# Reshaping a nanobody against a PilZ domain protein

A phenylalanine on a β-strand offers its aromatic ring to the binder at this site on a PilZ domain-containing protein from Bacillaceae. Around it lie small hydrophobic residues, several amides and, to one side, a pair of acidic residues.

Target sequence: MYYKRNESYRFVFHQPVAGKLTRSETYSKVTTDVEVLDVSNQGAKLFCPNTVNLKKHTNIFLSFRLNTALFQAAGVIVWIKKYPRSCELGVHLNTDEEYKESMTRELKQIAKKATKNK

Starting nanobody: QVQLQESGGGLVQAGGSLRLSCAASGRTSRIAAMGWFRKAPGKEREFVAAIDLFGGSTYYADSVKGRFAFSRDNAKNTVYLQMNSLKPEDTAVYYCVAGRLLFPDSIRADDFDYWGQGTQVTVSS

Predicted complex (target, then binder):
């Protein structure tokens, strides 16, 4: 019981989930539309369809919906993979127990609908 | 909703010390920064100190650098402000604050989304 494998679940969406990424730039908040490619209890992988000037260790605030539930978390960029006109981001999120419980509930619903529809 | 609970204020002689505490509760997944602002009678709210919860970087107003020290409990969501060499001009209501983002180049009151009720610090001569 006390020994728990420290593996992050990663739920990869069949259809990317629309999200908004907010960050500080100099003296203003900047919000960018992103796609949430996958999520875990500790983070997310995002796709940004525009070239933006993002750096590792930048504080961010991520907002997205699963089904009708709103998820919001502060976080930090831990890696960036740049492409000519886009980028992928790995973010580490500050998650609490309510966030984790809600995430589990919504992901189970999404997985159940995907099985039913196929 | 994030709730902030301050403690540790009081009356102290000039040159003395106090330690402020602030515990965050509720939807704490929404915060990236915690800090302190203060309001003295007849003055605007003034930035005192802030900490980036992800990297642990600390920021101080020039008026308190070297005298005030920020720290964080490893249990997280609780921060402390050690206030040393207190001066009468440090007299104010001290507010714990938290924000979804930190703007380290220009830390402003409007950038913090959550505010405590405040704790009085009075420094007598």
């Amino acid at each position: 019981m006390y020994y728990k494998r420290n593996e992050s679940y990663r739920f990869v969406f069949h259809q990317p989930v629309a999200g908004k990424l907010t960050r500080s730039e100099t003296y203003s908040k900047v919000t960018t539309d992103v796609e949430v490619l996958d999520v875990s209890n500790q983070g997310a992988k995002l796709f940004c369809p525009n070239t933006v000037n993002l750096k590792k260790h930048t504080n961010i605030f991520l907002s997205f919906r699963l089904n009708t539930a709103l998820f919001q978390a502060a976080g930090v960029i831990v890696w960036i993979k740049k492409y000519p006109r886009s980028c992928e981001l790995g973010v580490h999120l500050n998650t609490d127990e309510e966030y984790k419980e809600s995430m589990t509930r919504e992901l189970k619903q999404i997985a159940k609908k995907a099985t039913k529809n196929k | 909703q994030v709730q902030l609970q301050e403690s540790g204020g009081g009356l102290v002689q000039a040159g003395g010390s106090l330690r402020l505490s602030c515990a965050a509760s509720g939807r704490t997944s929404r915060i990236a920064a915690m800090g302190w602002f203060r309001k003295a009678p007849g003055k605007e709210r003034e930035f005192v100190a802030a900490i980036d919860l992800f990297g642990g970087s600390t920021y101080y107003a020039d008026s308190v650098k070297g005298r005030f020290a920020f720290s964080r409990d490893n249990a997280k969501n609780t921060v402390y402000l050690q206030m040393n060499s207190l001066k009468p001009e440090d007299t104010a209501v001290y507010y714990c604050v938290a924000g979804r983002l930190l703007f380290p180049d220009s830390i402003r009151a409007d950038d913090f989304d959550y505010w405590g009720q405040g704790t009085q610090v009075t420094v007598s001569s």

All structures here were modeled, and all binding outcomes were predicted from those models rather than measured. Residues are numbered sequentially along each chain, not by an antibody scheme.

At the start, the binder's CDR1 reached from target Phe61 to the acidic Asp96 and Glu98. Phe54 of CDR2 rested on target Ala74, Gly75, Val76, His92 and Asn94, while CDR3 covered parts of target segments 23–29 and 59–61. Each trial added mutations to the running best, which was replaced only when a variant outperformed it.

## Trial 1: F103D

Phe103 in the binder's CDR3 lay against target Ser24, Tyr27 and Lys29. The binder with F103D was predicted to bind more avidly than the starting design and became the running best. Asp103 only grazed target Ser24, Glu25 and Thr26, but binder Arg100 no longer sat close to target Lys29. Relief of that repulsion may have outweighed the lost aromatic packing.

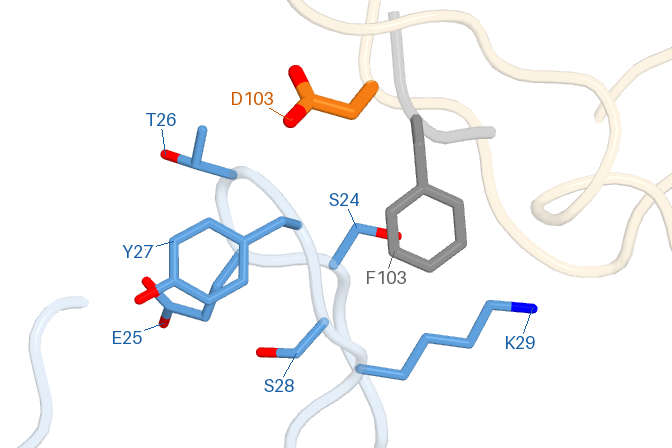
F103D beside target Ser24 through Lys29, with the old side chain in gray, the new one in orange and target residues in blue. Only one of the repeated predictions is pictured each time, with dashes for its possible hydrogen bonds; the discussion ignores those that don't recur across predictions.

## Trial 2: I31V+R100K

Ile31 in CDR1 made a backbone hydrogen bond to target Asn94, and Arg100 in CDR3 leaned on target Phe61. I31V+R100K was computed to be highly unfavorable for binding and was dropped. The variant could not be placed reliably on the target, so contacts offered no explanation. Even conservative mutations can be costly together.

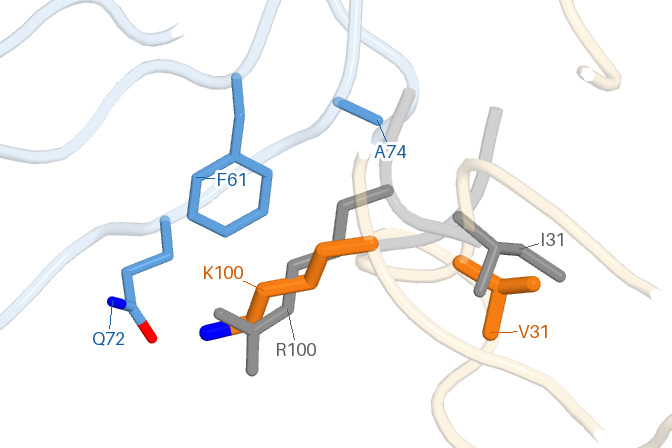
I31V+R100K with target Phe61, Gln72 and Ala74.

## Trial 3: S106D

In the running best, Ser106 of CDR3 had no consistent contact with the target. Predicted engagement by the S106D variant waned sharply, and serine stayed. No dependable binding geometry emerged. One possibility is that CDR3, already rich in aspartate, tolerated another negative charge poorly.

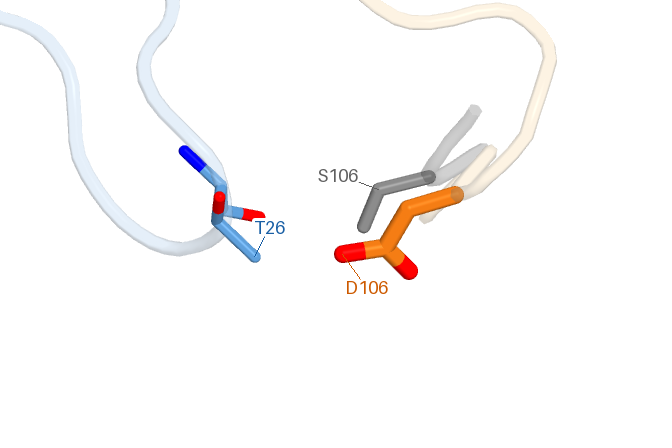
S106D overlaid on the earlier design's pose, near target Thr26.

## Trial 4: G55N+D103F+P104T

Gly55 in CDR2 and Pro104 in CDR3 had no regular partners on the target, while binder Asp103 brushed target Ser24, Glu25 and Thr26. In the predictions, G55N+D103F+P104T seemed to hurt binding badly, and it was discarded. The modeled complex was uncertain. Glycine and proline often set the shape of a loop, but their loss could not be separated from the return of Phe103.

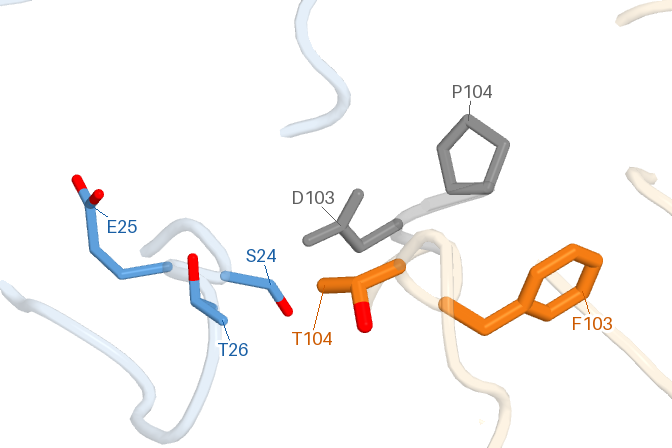
D103F+P104T with target Ser24, Glu25 and Thr26.

## Trial 5: G26K

Gly26, at the beginning of CDR1, made only glancing contact with target Asp96. Under G26K, predicted affinity moved far downward, so glycine was retained. Lysine might look like a natural partner for an acidic patch, yet the variant found no convincing fit. The loop may need a backbone conformation that glycine adopts more easily.

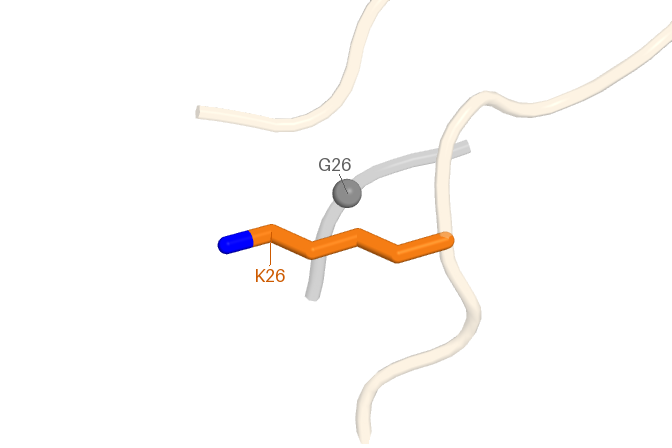
G26K overlaid on the earlier design's pose, with no target residue near enough to draw.

## Trial 6: L102D

Leu102 in CDR3 hydrogen-bonded through its backbone to target Asn59. The binder with L102D was expected to bind far less avidly than the running best and was set aside. Its position on the target was unresolved. A backbone bond does not make a side chain expendable, and leucine may have helped hold this loop in shape.

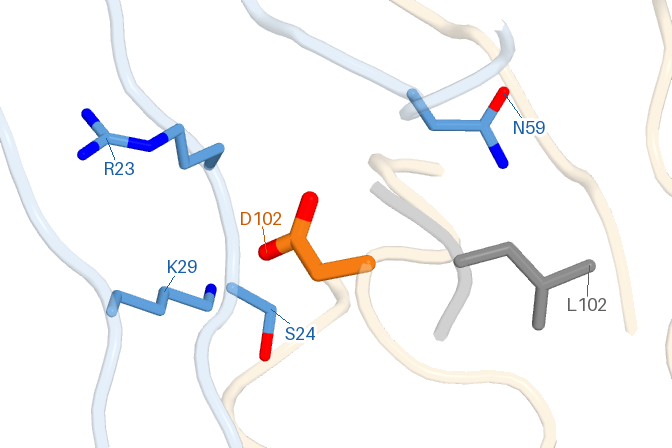
L102D among target Arg23, Ser24, Lys29 and Asn59.

## Trial 7: I31L

This mutation replaced binder Ile31, whose backbone bonded to target Asn94, with its isomer. I31L was predicted to be strongly unfavorable for binding and was not kept. No trustworthy complex resulted. Since size and hydrophobicity hardly changed, the exact shape of isoleucine probably mattered, perhaps as a support for CDR1.

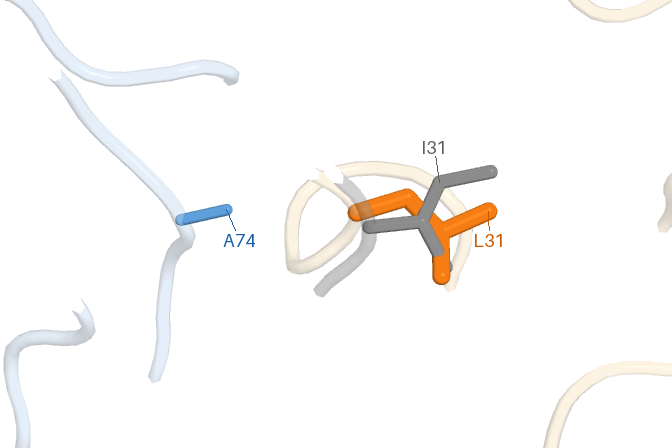
I31L superimposed on the earlier design's pose, beside target Ala74.

## Trial 8: R30L

Arg30 in CDR1 lay against target Phe61 and Gln72 and hydrogen-bonded to the latter. Modeled engagement by the R30L variant intensified greatly, making it the running best. Leu30 gave up the hydrogen bond but stayed against both residues. Meanwhile, target Asp96 gained a salt bridge from binder Arg27 and a hydrogen bond from binder Ser29. A compact hydrophobic side chain probably suited the aromatic ring better and let neighboring residues settle toward the acidic patch.

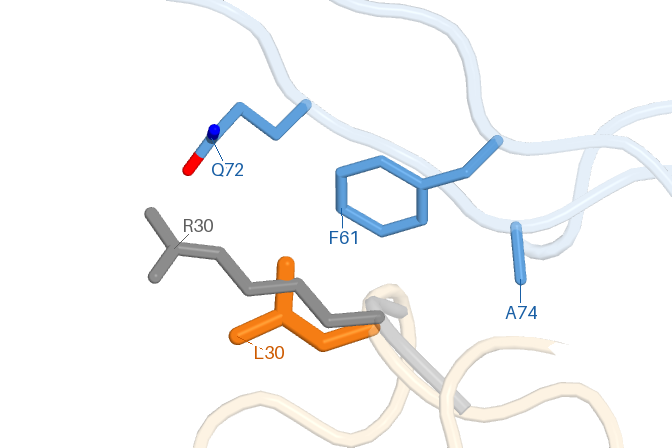
R30L with target Phe61, Gln72 and Ala74.

## Trial 9: L102Y

Binder Leu102 now only skimmed target Asn59. L102Y seemed to hurt predicted binding severely, and leucine remained. Tyr102 pressed against target Arg23, Ser24 and Asn59, so the contacts alone did not explain the loss. Accommodating the ring may have strained CDR3, a reminder that added contact need not help.

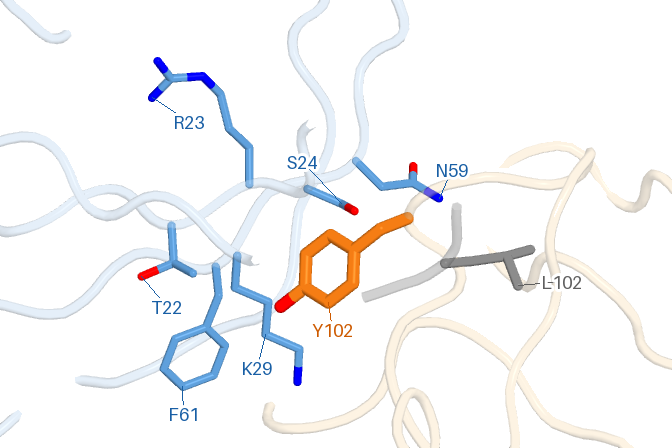
L102Y with nearby target residues, including Arg23, Ser24 and Asn59.

## Trial 10: R27N+S106F

Arg27 in CDR1 formed salt bridges with target Asp96 and Glu98, whereas Ser106 in CDR3 had no lasting contact. Under R27N+S106F, computed affinity fell steeply, and the pair was rejected. The variant had no well-defined placement. Asparagine cannot form those salt bridges, which is a plausible cause, though the bulky Phe106 could also have been responsible.

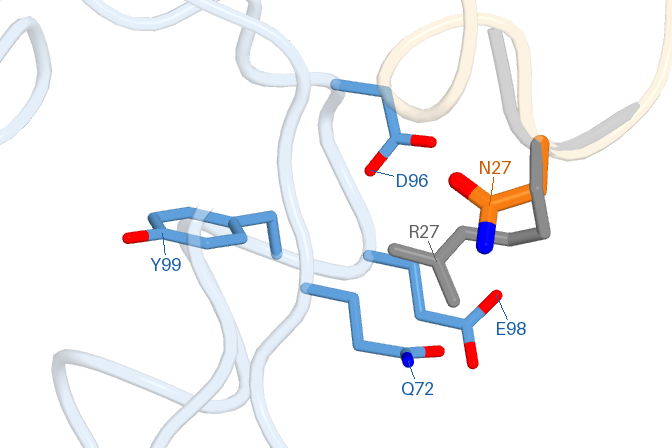
R27N overlaid on the earlier design's pose, with target Gln72, Asp96, Glu98 and Tyr99.

## Trial 11: S29G+L30I+D103N

Binder Ser29 paired backbone to backbone with target Ala74, touched Thr95 and hydrogen-bonded to Asp96. Binder Leu30 met target Phe61 and Gln72, and binder Asp103 grazed target Ser24 and Thr26. The binder with S29G+L30I+D103N was predicted to bind more avidly, and all three mutations were carried forward.

Gly29 preserved the backbone bonds to target Ala74 and Asp96, Ile30 kept leucine's partners, and Asn103 remained peripheral. Binder Arg27 gained packing against target Asp96 and a hydrogen bond to the backbone of Gln72, while binder Phe54 lost contact with target Leu93. Removing the serine side chain may have let CDR1 sit differently, but this trial alone could not assign credit.

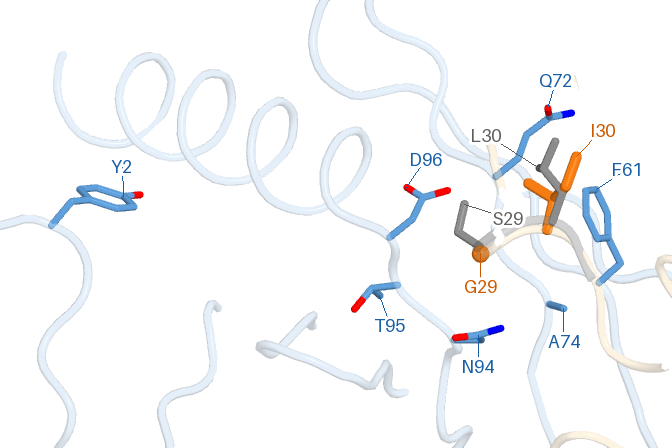
S29G+L30I with target residues including Phe61, Gln72, Ala74 and Asp96.

## Trial 12: T28F+G29S+A32F

In CDR1, the backbone of Thr28 bonded to target Asn94 and Asp96, and that of Gly29 to target Ala74 and Asp96. Binder Ala32 lightly touched target Asn59 and Ala74. T28F+G29S+A32F was computed to be very unfavorable for binding, leaving the running best unchanged. No credible bound arrangement appeared. Two new rings may have crowded a loop whose backbone ran so close to the target.

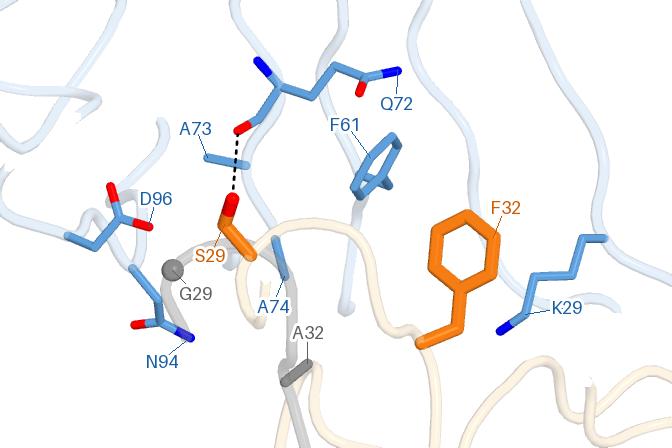
G29S+A32F with target residues including Phe61, Ala74, Asn94 and Asp96.

## Trial 13: G29S+N103D

Binder Gly29 held its backbone bonds to target Ala74 and Asp96, and binder Asn103 brushed target Ser24, Glu25 and Thr26. Predicted engagement by the G29S+N103D variant waned markedly, and neither reversion was kept. Ser29 retained the Ala74 bond and lay against target Thr95 and Asp96, but its backbone bond to Asp96 disappeared. Binder Arg27 also lost its salt bridge and packing with Asp96 and its bond to target Gln72. This suggested a displaced CDR1, possibly compounded by a negative charge near target Glu25.

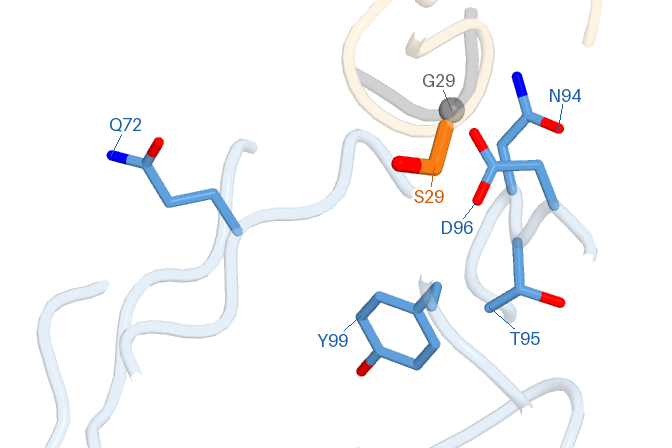
G29S with target Gln72, Asn94, Thr95, Asp96 and Tyr99.

## Trial 14: D52E

Asp52 in CDR2 scarcely reached target Asn59. D52E seemed to hurt binding in the predictions and was not adopted. The longer Glu52 hydrogen-bonded to Asn59, and the backbones of binder Leu101 and Leu102 gained bonds to target Lys29 and Ser24, respectively. However, binder Ile31 lost its backbone bond to target Asn94. The extra length may have shifted the binder at the expense of CDR1.

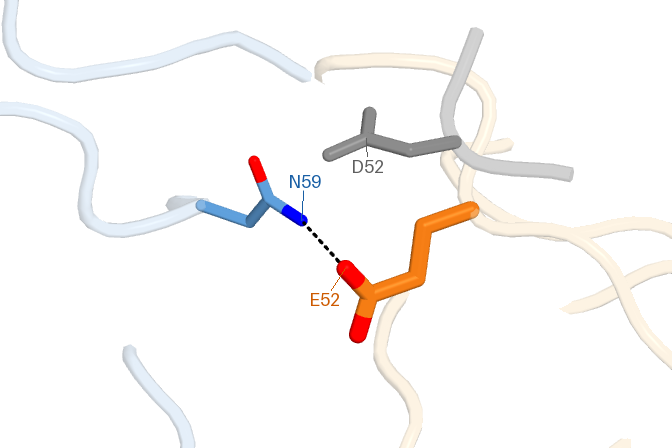
D52E beside target Asn59.

## Trial 15: G29S+I30L+D52N

Binder Gly29 bonded to target Ala74 and Asp96, binder Ile30 rested on target Phe61 and Gln72, and binder Asp52 grazed target Asn59. Under G29S+I30L+D52N, predicted affinity hardly moved, so the running best stood. Ser29 added a hydrogen bond to target Asp96, Asn52 added one to target Asn59, and Leu30 kept the same partners. Binder Arg27 lost its Gln72 bond and its packing against Asp96, and binder Leu101 lost contact with target Phe61. Gains and losses may have canceled.

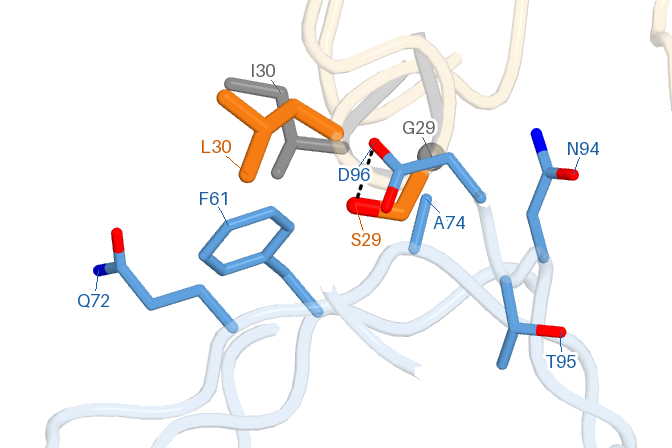
G29S+I30L with target Phe61, Gln72, Ala74 and Asn94 through Asp96.

## Trial 16: G29S

Here binder Gly29, with its backbone bonds to target Ala74 and Asp96, was changed alone. G29S was predicted to be unfavorable for binding, and glycine stayed. Ser29 kept the Ala74 bond and touched target Thr95 but lost the Asp96 bond. Binder Arg27 lost its hold on target Asp96 and Gln72, and binder Arg100 again approached target Lys29.

Even a small side chain at position 29 apparently disturbed the seating of CDR1. The larger loss in trial 13 also suggested that asparagine suited position 103 better than aspartate, at least alongside Ser29.

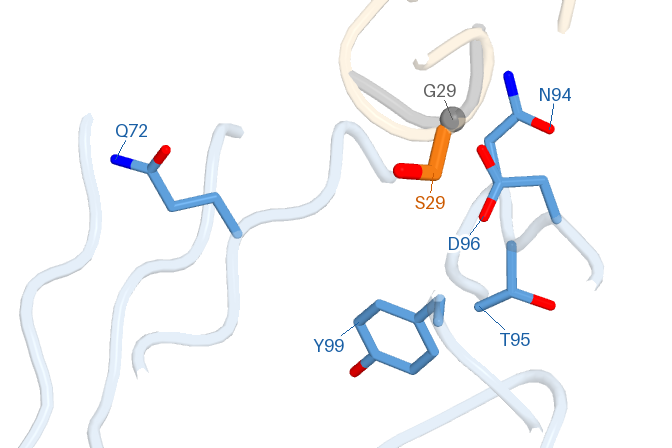
G29S near target Gln72, Asn94, Thr95, Asp96 and Tyr99.

## Trial 17: I30L+D52N

Binder Ile30 sat against target Phe61 and Gln72, and binder Asp52 made marginal contact with target Asn59. Computed engagement by the I30L+D52N variant intensified, and it became the running best. Leu30 maintained the packing and Asn52 hydrogen-bonded to Asn59, although binder Arg27 lost its bond to the target's Gln72 backbone.

An amide can both donate and accept hydrogen bonds, which may have suited Asn59 without glutamate's length or charge. Still, neither mutation was isolated. This variant differed from that of trial 15 only in having Gly29, further evidence in favor of glycine.

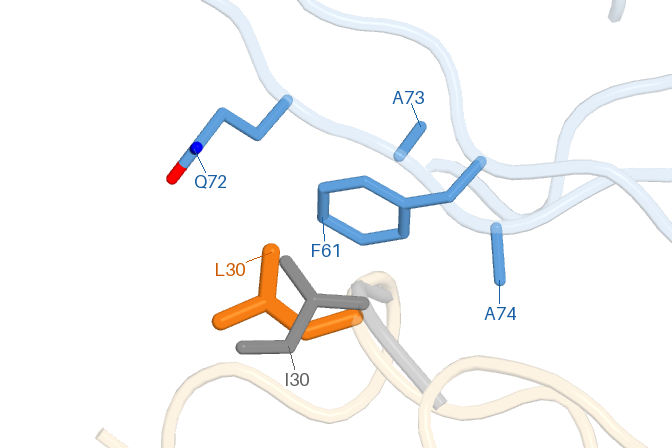
I30L with target Phe61, Gln72, Ala73 and Ala74.

## Trial 18: I31K+L101E

Binder Ile31 bonded through its backbone to target Asn94. Leu101 in CDR3 nestled among target Thr22, Arg23, Ser24, Lys29, Asn59, Ile60 and Phe61. The binder with I31K+L101E was expected to bind far less avidly than the running best and was discarded. It could not be positioned with any certainty. Burying charge where hydrophobic side chains had been was probably costly, though either mutation might have sufficed.

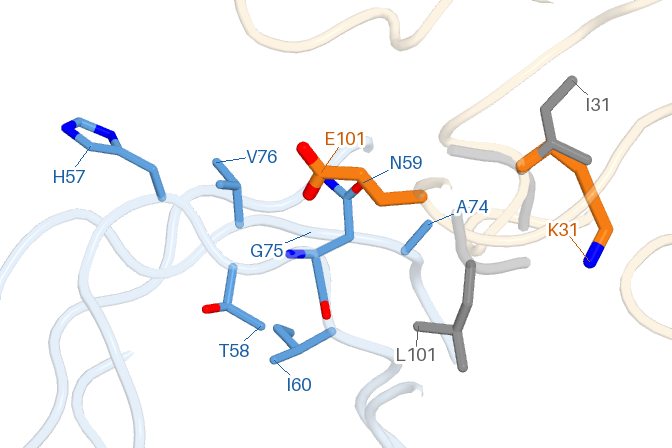
I31K+L101E overlaid on the earlier design's pose, with target His57 through Ile60 and Ala74 through Val76.

## The final design

The overall best came from trial 17. It carried S29G+R30L+D52N+F103N relative to the start and was predicted to bind far better, with a confidently modeled interface. In that model, binder Asn103 and Ser106 hydrogen-bonded to the backbones of target Glu25 and Thr26, respectively.

Final sequence: QVQLQESGGGLVQAGGSLRLSCAASGRTGLIAAMGWFRKAPGKEREFVAAINLFGGSTYYADSVKGRFAFSRDNAKNTVYLQMNSLKPEDTAVYYCVAGRLLNPDSIRADDFDYWGQGTQVTVSS

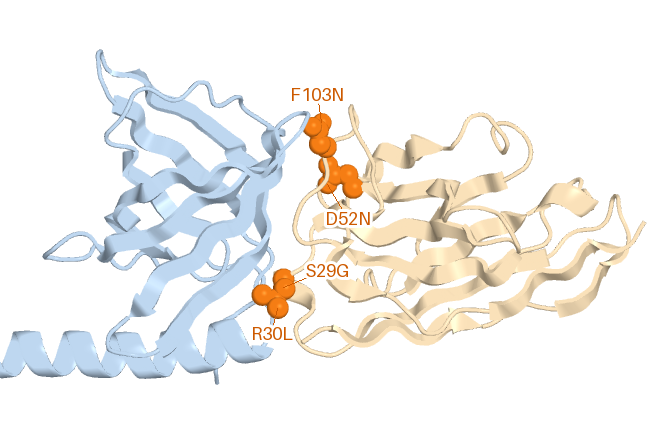
The final complex, with the target in pale blue, the binder in pale orange and side chains that differ from the start as orange spheres.

## What this target wants from a binder

The predictions favored a closely seated CDR1. Its Arg27 supplied a positive charge for target Asp96 and Glu98, while the backbones of binder residues 28, 29 and 31 bonded to the patch formed by target Ala74, Asn94 and Asp96. The preferred residues were glycine at 29, isoleucine at 31 and an aliphatic side chain such as leucine at 30, against target Phe61.

Elsewhere, the best model used hydrophobic Phe54 over target Ala74 through Val76, Leu101 between the target strands bearing Arg23 and Ile60, and Arg100 against target Phe61, although none of these was mutated alone. Short, neutral amides at binder positions 52 and 103 served the polar edges.

The predictions argued against lysine at 26, glutamate at 52, aspartate or tyrosine at 102, and aspartate at 106. They also disfavored combinations that removed Arg27, added aromatic bulk to CDR1 or put charges at 31 and 101. Preserving the fit of the loops appeared to matter more than adding contacts.